# Substitutions in a nanobody against a Buchananella hordeovulneris Pleckstrin homology domain-containing protein

Target, a bacterial Pleckstrin homology domain-containing protein or one domain of it: MSWFAVNKLEMVDICDISAEFSPVLMENERVVLGFKGIRDAVVFTDRRVLFMNRQGLTGKKTAYTTIPYTRIQAFELETAGTLDIDSEVKMWVAGLGAARLCFTPGTFIYGIGELLNEKCLNY

Starting nanobody, numbered sequentially along the chain: QVQLQESGGGLVQSGGSLRLSCAASRNKLIAFKWGWYRQAPGNQRELVASISLGGDTKYVDSVKGRFTISRDIAENTVYLQMNSLNPEDTAVYYCKGSFYVGETPLDYWGKGTQVTVSS

Predicted structure:
Amino acid sequence: MSWFAVNKLEMVDICDISAEFSPVLMENERVVLGFKGIRDAVVFTDRRVLFMNRQGLTGKKTAYTTIPYTRIQAFELETAGTLDIDSEVKMWVAGLGAARLCFTPGTFIYGIGELLNEKCLNY
Amino acid sequence: QVQLQESGGGLVQSGGSLRLSCAASRNKLIAFKWGWYRQAPGNQRELVASISLGGDTKYVDSVKGRFTISRDIAENTVYLQMNSLNPEDTAVYYCKGSFYVGETPLDYWGKGTQVTVSS
Repeated sequence: MSWFAVNKLEMVDICDISAEFSPVLMENERVVLGFKGIRDAVVFTDRRVLFMNRQGLTGKKTAYTTIPYTRIQAFELETAGTLDIDSEVKMWVAGLGAARLCFTPGTFIYGIGELLNEKCLNY
Repeated sequence: QVQLQESGGGLVQSGGSLRLSCAASRNKLIAFKWGWYRQAPGNQRELVASISLGGDTKYVDSVKGRFTISRDIAENTVYLQMNSLNPEDTAVYYCKGSFYVGETPLDYWGKGTQVTVSS
């Protein structure tokens, strides 16, 4: 059960993707990882997971969705293993349910896991 | 596959400063952890400083307040700013980068750069 899902995400250059999020990034906020799908994008910053979705017939409307790391109650990494299957990351947010990220094969999913461990477990 | 190249070593007088850099050859891979290590003659290689993908840093006690690790994610480069150097800092300094190649975490080491601090 996902309240939010983005698909076919592929890792991209963080300099390029950071410009697309400039309207909502804080002045001292740093993008760490960036991923882009067909009409969607996700960045993992030093503060949050930040989604961008282009909407409408022309794609001119843009929605930005924030999940602060402190609001992620649980996360799941589903790896491709040895199969040529897409990888997934799920993040459960209280009161909203799961946000689901689906990545193309070969994606840096273990790097996402390292970042989430660091930001969510805070030891 | 991934090749790391240090630069910025050399001879410096006590109290001086040096800035080490280490760049990775494969620009599409992102390191999830960087470290600087050093090895003086007769000693084992020791961790000096590390920085995680999320930006958390660790330092050995002998360098705290004097050394600063930083990185540029887009340039796949790690730095070590070394201030207030003393002769005990004399060593070969190595960078270590941890990368996922596909789904496999692999560590890569640079060739090392000599830092010599004269009194």

All structures and binding effects here are computed predictions, not measurements.

Step 1. Is the binder substitution Gly54Lys a gain, a loss or a wash? Prediction: a large loss against the starting design, which remains the running best. Gly54, in CDR2, makes backbone hydrogen bonds to the target's helical Glu118 and Lys119. With lysine, no reliable binding pose emerges. Such a close approach to the helix may leave no room for a side chain.

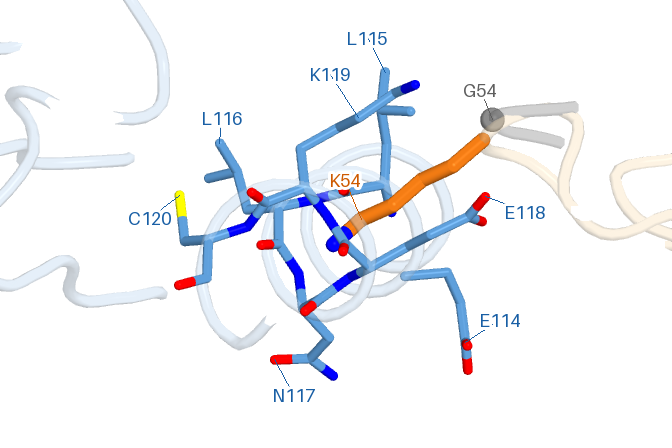
Gly54Lys laid onto the earlier pose near target Leu115, Glu118 and Lys119, with the old residue gray, the new one orange and target residues blue. Each close-up shows one of several predicted models, with close polar atoms joined by dashes; the description keeps to bonds found in a majority of the models.

Step 2. Is Gly55Ala tolerated without loss of affinity? Prediction: no, affinity falls, so glycine stays. The binder's Gly55, also in CDR2, only grazes target Glu118, yet the alanine variant cannot be placed with confidence. That faint contact does not explain the loss.

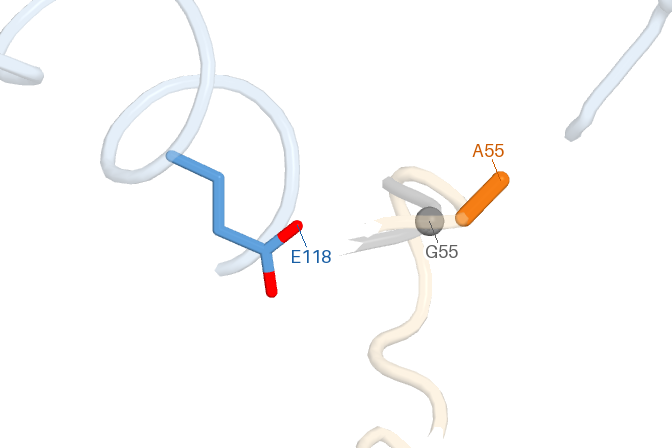
Gly55Ala beside target Glu118.

Step 3. How is binding affected by Tyr100Asp? Prediction: negatively, and tyrosine is kept. In the binder's CDR3, Tyr100 rests against target Phe108 and Tyr110 and hydrogen-bonds to Glu114. The aspartate variant has no dependable pose, plausibly because it gives up the ring's packing and brings a negative charge toward Glu114.

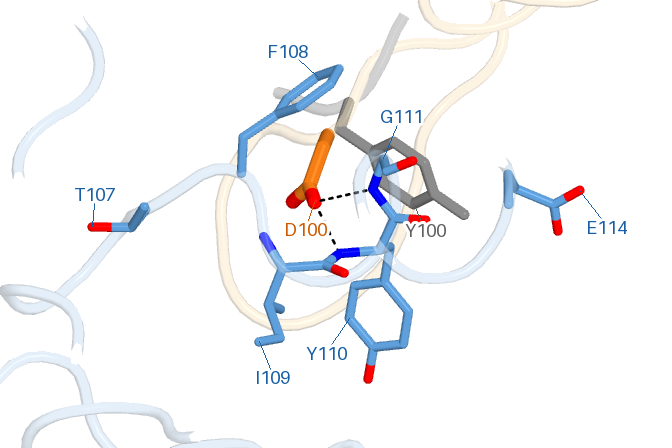
Tyr100Asp with target Phe108, Tyr110 and Glu114.

Step 4. Does Leu53Val come out as a gain, a loss or a wash? Prediction: a large loss, so it is dropped. The binder's Leu53, in CDR2, nestles against target Val32 and Leu33 on a strand and Gly111 on a helix. Valine leaves the pose uncertain. It is also hydrophobic, but probably too short to span this patch.

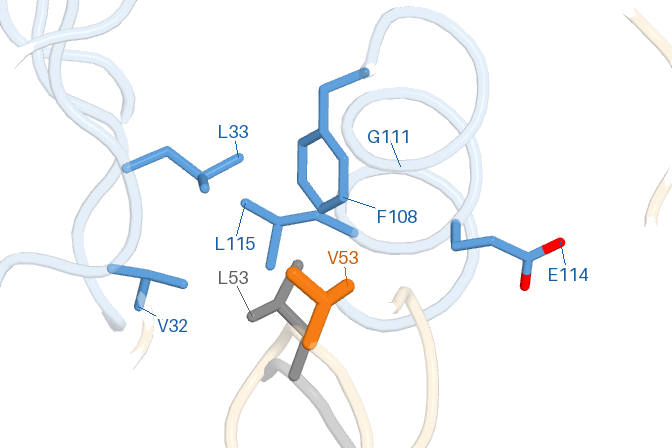
Leu53Val among target Val32, Leu33 and Gly111.

Step 5. Can the binder take Asp56Asn without losing affinity? Prediction: yes, affinity even improves, and this becomes the running best. Asp56, in CDR2, lies against target Glu118 and makes a backbone hydrogen bond to it, bringing like charges together. Neutral Asn56 only brushes target Glu118 and Asn122. Relief of repulsion may outweigh the lost contact in this setting, though that need not be a general rule.

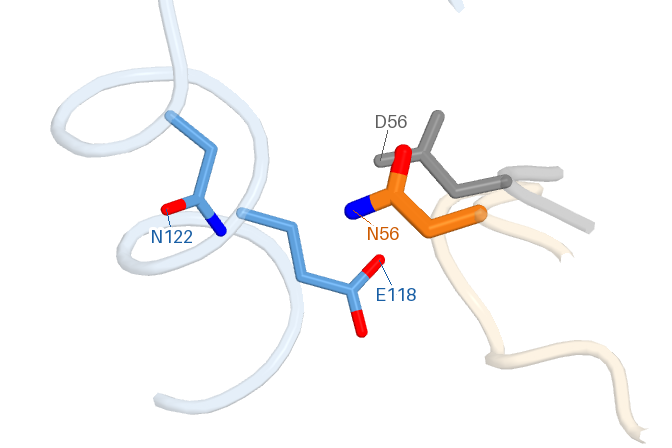
Asp56Asn near target Glu118 and Asn122.

Step 6. What does Ser52Asn do to binding? Prediction: it weakens it greatly, and serine stays. The binder's Ser52, in CDR2, hydrogen-bonds to target Glu118, whereas the asparagine variant finds no convincing pose. Asparagine can donate hydrogen bonds too, so its geometry may be the difficulty.

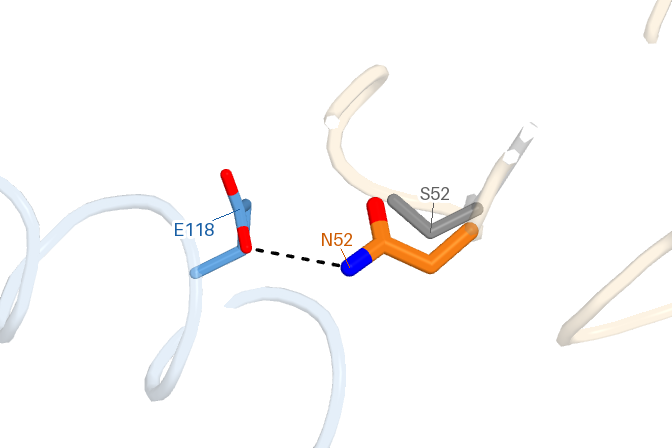
Ser52Asn beside target Glu118.

Step 7. Gain, loss or wash for Gly54Leu? Prediction: a large loss, leaving the running best unchanged. The binder's glycine hydrogen-bonds through the backbone to target Glu118 and Lys119, and leucine, like lysine, yields no trustworthy pose. Since leucine is uncharged, crowding or backbone strain seems a likelier cause than charge.

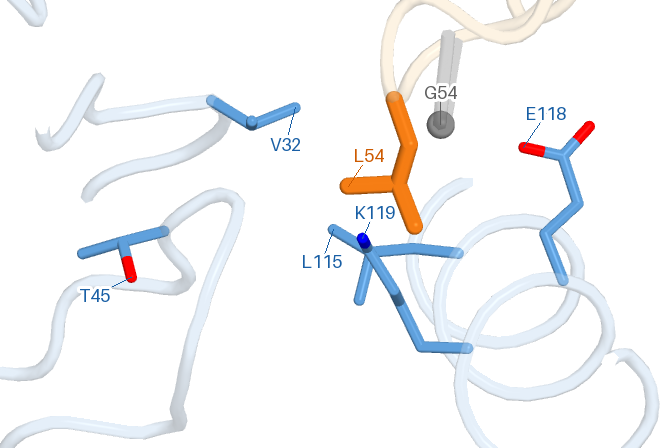
Gly54Leu near target Leu115, Glu118 and Lys119.

Step 8. Is Asn56Arg tolerated without loss of affinity? Prediction: yes, with affinity about the same, so asparagine is retained. The binder's Arg56 replaces faint contacts to target Glu118 and Asn122 with a backbone hydrogen bond to Glu118, while binder Ile30 gains contact with target Phe108. No salt bridge appears, which may be why the positive charge adds nothing.

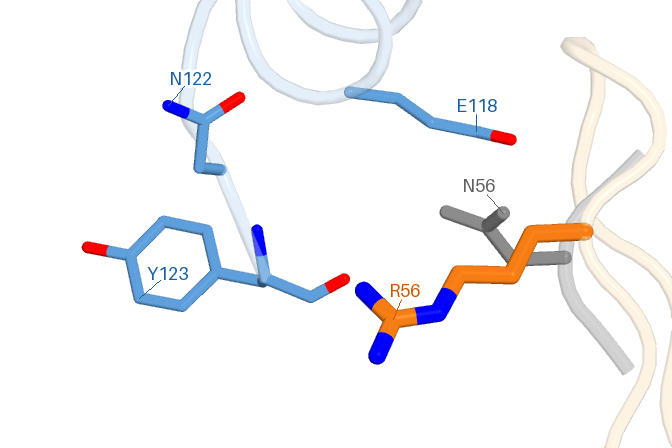
Asn56Arg with target Glu118, Asn122 and Tyr123.

Step 9. How does binding respond to Leu53Trp? Prediction: very negatively, and leucine stays. In the running best, the binder's Leu53 sits against target Val32 and Leu33. Tryptophan gives no credible pose, suggesting that this hydrophobic site can be overfilled as well as underfilled.

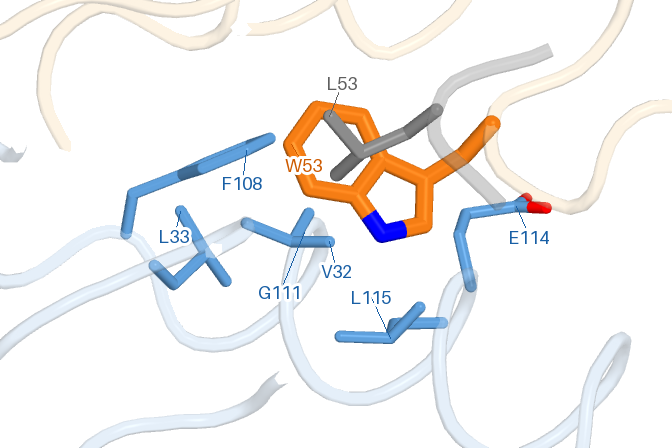
Leu53Trp among target Val32, Leu33, Phe108 and Gly111.

Step 10. Is Tyr100Ser a gain, a loss or a wash? Prediction: a large loss, so it is discarded. The binder's tyrosine meets target Phe108 and Tyr110 and hydrogen-bonds to Glu114, while serine leaves the complex unresolved. A hydroxyl alone seems insufficient without the ring that supplies packing and reach.

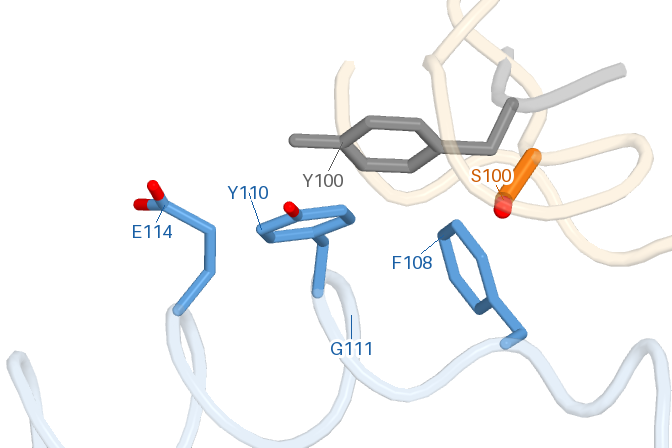
Tyr100Ser with target Phe108, Tyr110 and Glu114.

Step 11. Does affinity hold up under Ile30Phe? Prediction: no, it falls, and isoleucine is kept. The binder's Ile30, in CDR1, leans on Met11 in a target strand. Phenylalanine keeps that contact and also reaches target Leu33 and Phe108. The extra hydrophobic contacts do not explain the loss, but they show that touching more need not score as fitting better.

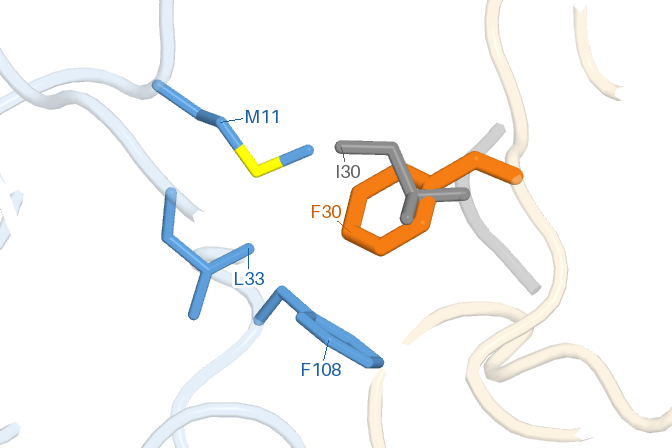
Ile30Phe against target Met11, Leu33 and Phe108.

Step 12. How is binding affected by Ser52Arg? Prediction: positively, giving a new running best. The binder trades serine's hydrogen bond to target Glu118 for arginine lying against that residue. Binder Gly55 and Asn56 gain backbone hydrogen bonds to Glu118, and Ile30 reaches target Phe108. Meanwhile, binder Leu53 loses target Leu33, and Tyr100 loses Phe108. A long, positive side chain probably suits this acidic helix face and may reseat the loop.

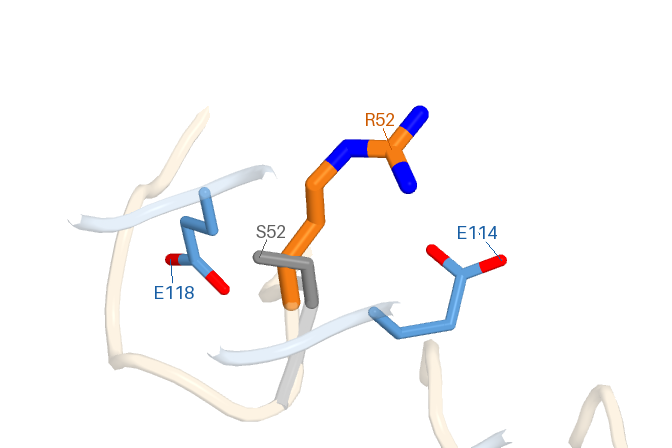
Ser52Arg near target Glu114 and Glu118.

Step 13. Gain, loss or wash for Leu53Phe? Prediction: a large loss, so leucine remains. The binder's Leu53 now contacts target Val32 and Gly111, and phenylalanine cannot be docked reliably. Together with valine and tryptophan, this suggests that the site selects for leucine's shape as well as its hydrophobicity.

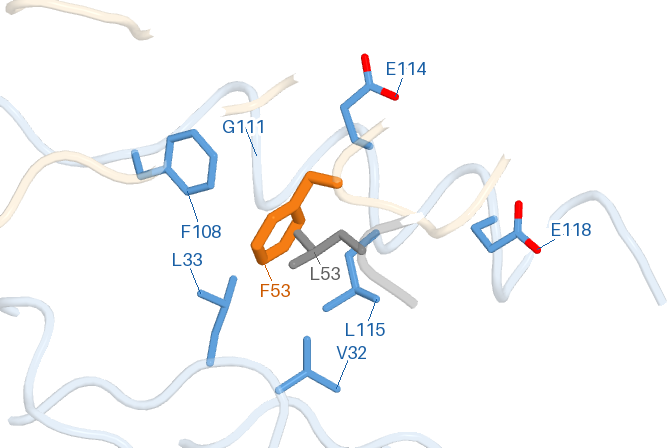
Leu53Phe among target Val32, Leu33 and Gly111.

Step 14. Is Asn56Glu tolerated without loss of affinity? Prediction: yes, affinity is essentially unchanged, and asparagine stays. The binder's Glu56 keeps asparagine's packing and backbone hydrogen bond with target Glu118, but puts like charges close again. Binder Leu53 regains target Leu33, and Tyr100 regains Phe108. Those contacts, or the nearby binder Arg52, may offset the repulsion, so charge alone does not account for this position's behavior.

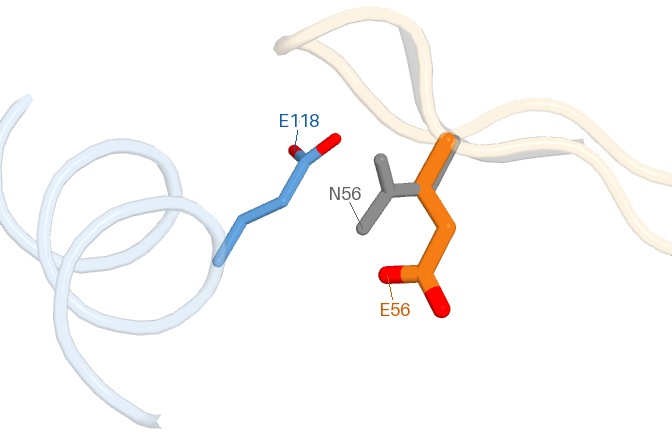
Asn56Glu beside target Glu118.

Step 15. What does Gly54Arg do to binding? Prediction: it weakens it sharply, and glycine is kept. The binder's Gly54 still makes backbone hydrogen bonds to target Glu118 and Lys119, while arginine gives no settled pose. Any attraction to Glu118 apparently cannot make up for bulk at this spot.

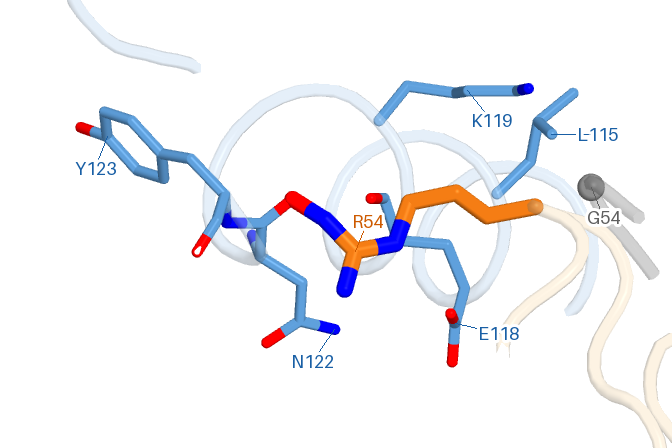
Gly54Arg near target Leu115, Glu118 and Lys119.

Step 16. Does Arg52Pro amount to a gain, a loss or a wash? Prediction: a large loss, so arginine stays. The binder's Pro52 still lies against target Glu118, but neighboring Leu53 gives up target Gly111 and picks up Leu33. Proline removes the positive charge and constrains the backbone, and either change could unsettle CDR2.

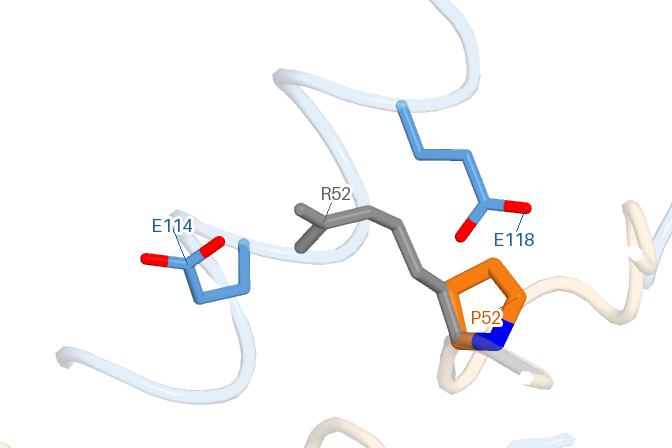
Arg52Pro with target Glu114 and Glu118.

Step 17. Can Tyr100Lys be made without losing affinity? Prediction: no, affinity drops steeply, and tyrosine remains. The binder's Tyr100 now rests on target Tyr110 and Glu114 and hydrogen-bonds to the latter. Lysine could in principle pair with Glu114, yet it produces no reliable pose. As with aspartate and serine, the missing ring is the likely problem.

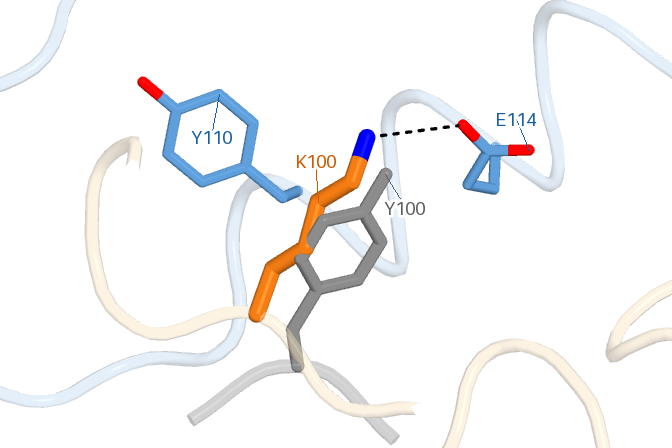
Tyr100Lys beside target Tyr110 and Glu114.

Step 18. How is binding affected by Gly55Phe? Prediction: very positively, making this the running best. The binder's Phe55 keeps glycine's backbone hydrogen bond to target Glu118 and adds packing against target Arg30, Val32 and Asp46. Binder framework residue Arg71 also gains a backbone hydrogen bond to Arg30. The ring probably covers a surface that alanine is too short to reach, although alanine was tested before positions 52 and 56 changed.

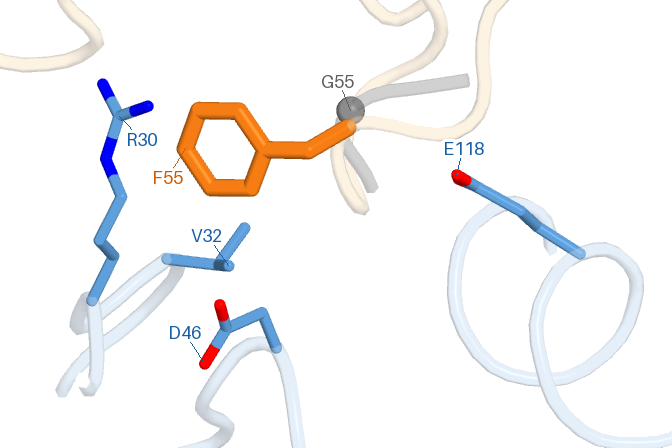
Gly55Phe with target Arg30, Val32, Asp46 and Glu118.

The best design overall carries Ser52Arg, Gly55Phe and Asp56Asn. It has a confidently modelled interface and is predicted to bind far better than the starting nanobody.

Final sequence: QVQLQESGGGLVQSGGSLRLSCAASRNKLIAFKWGWYRQAPGNQRELVASIRLGFNTKYVDSVKGRFTISRDIAENTVYLQMNSLNPEDTAVYYCKGSFYVGETPLDYWGKGTQVTVSS

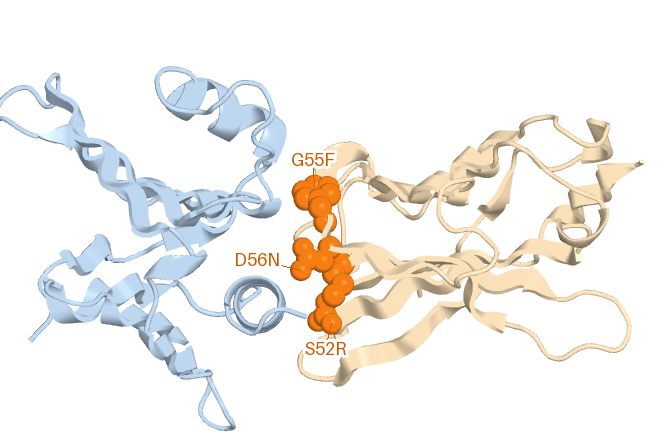
The final complex, with the target pale blue, the binder pale orange and the side chains that differ from the start as orange spheres.

The predictions favor a binder whose CDR2 lies closely along the target helix bearing Glu114, Glu118 and Lys119, with binder residues 53 to 56 making backbone hydrogen bonds to Glu118. Position 52 does best with arginine, which forms a salt bridge to target Glu114 in the final model. Position 53 favors leucine against target Val32 and Gly111, position 54 glycine, and position 55 phenylalanine reaching target Arg30, Val32 and Asp46. Position 56 is more forgiving: asparagine improves on aspartate, and arginine or glutamate does about as well as asparagine.

Beyond CDR2, the models favor tyrosine at binder position 100, packing against target Phe108 and Tyr110 and hydrogen-bonding to Glu114, and isoleucine at position 30, against target Met11 and Phe108. Binder Phe32, Ile73, Ala74 and Glu103 also contact the target, but their preferences are untested.

The predictions argue against bulk at binder position 54, shorter or aromatic side chains at 53, and giving up the ring at 100. They also disfavor asparagine or proline at 52, alanine at 55 and phenylalanine at 30.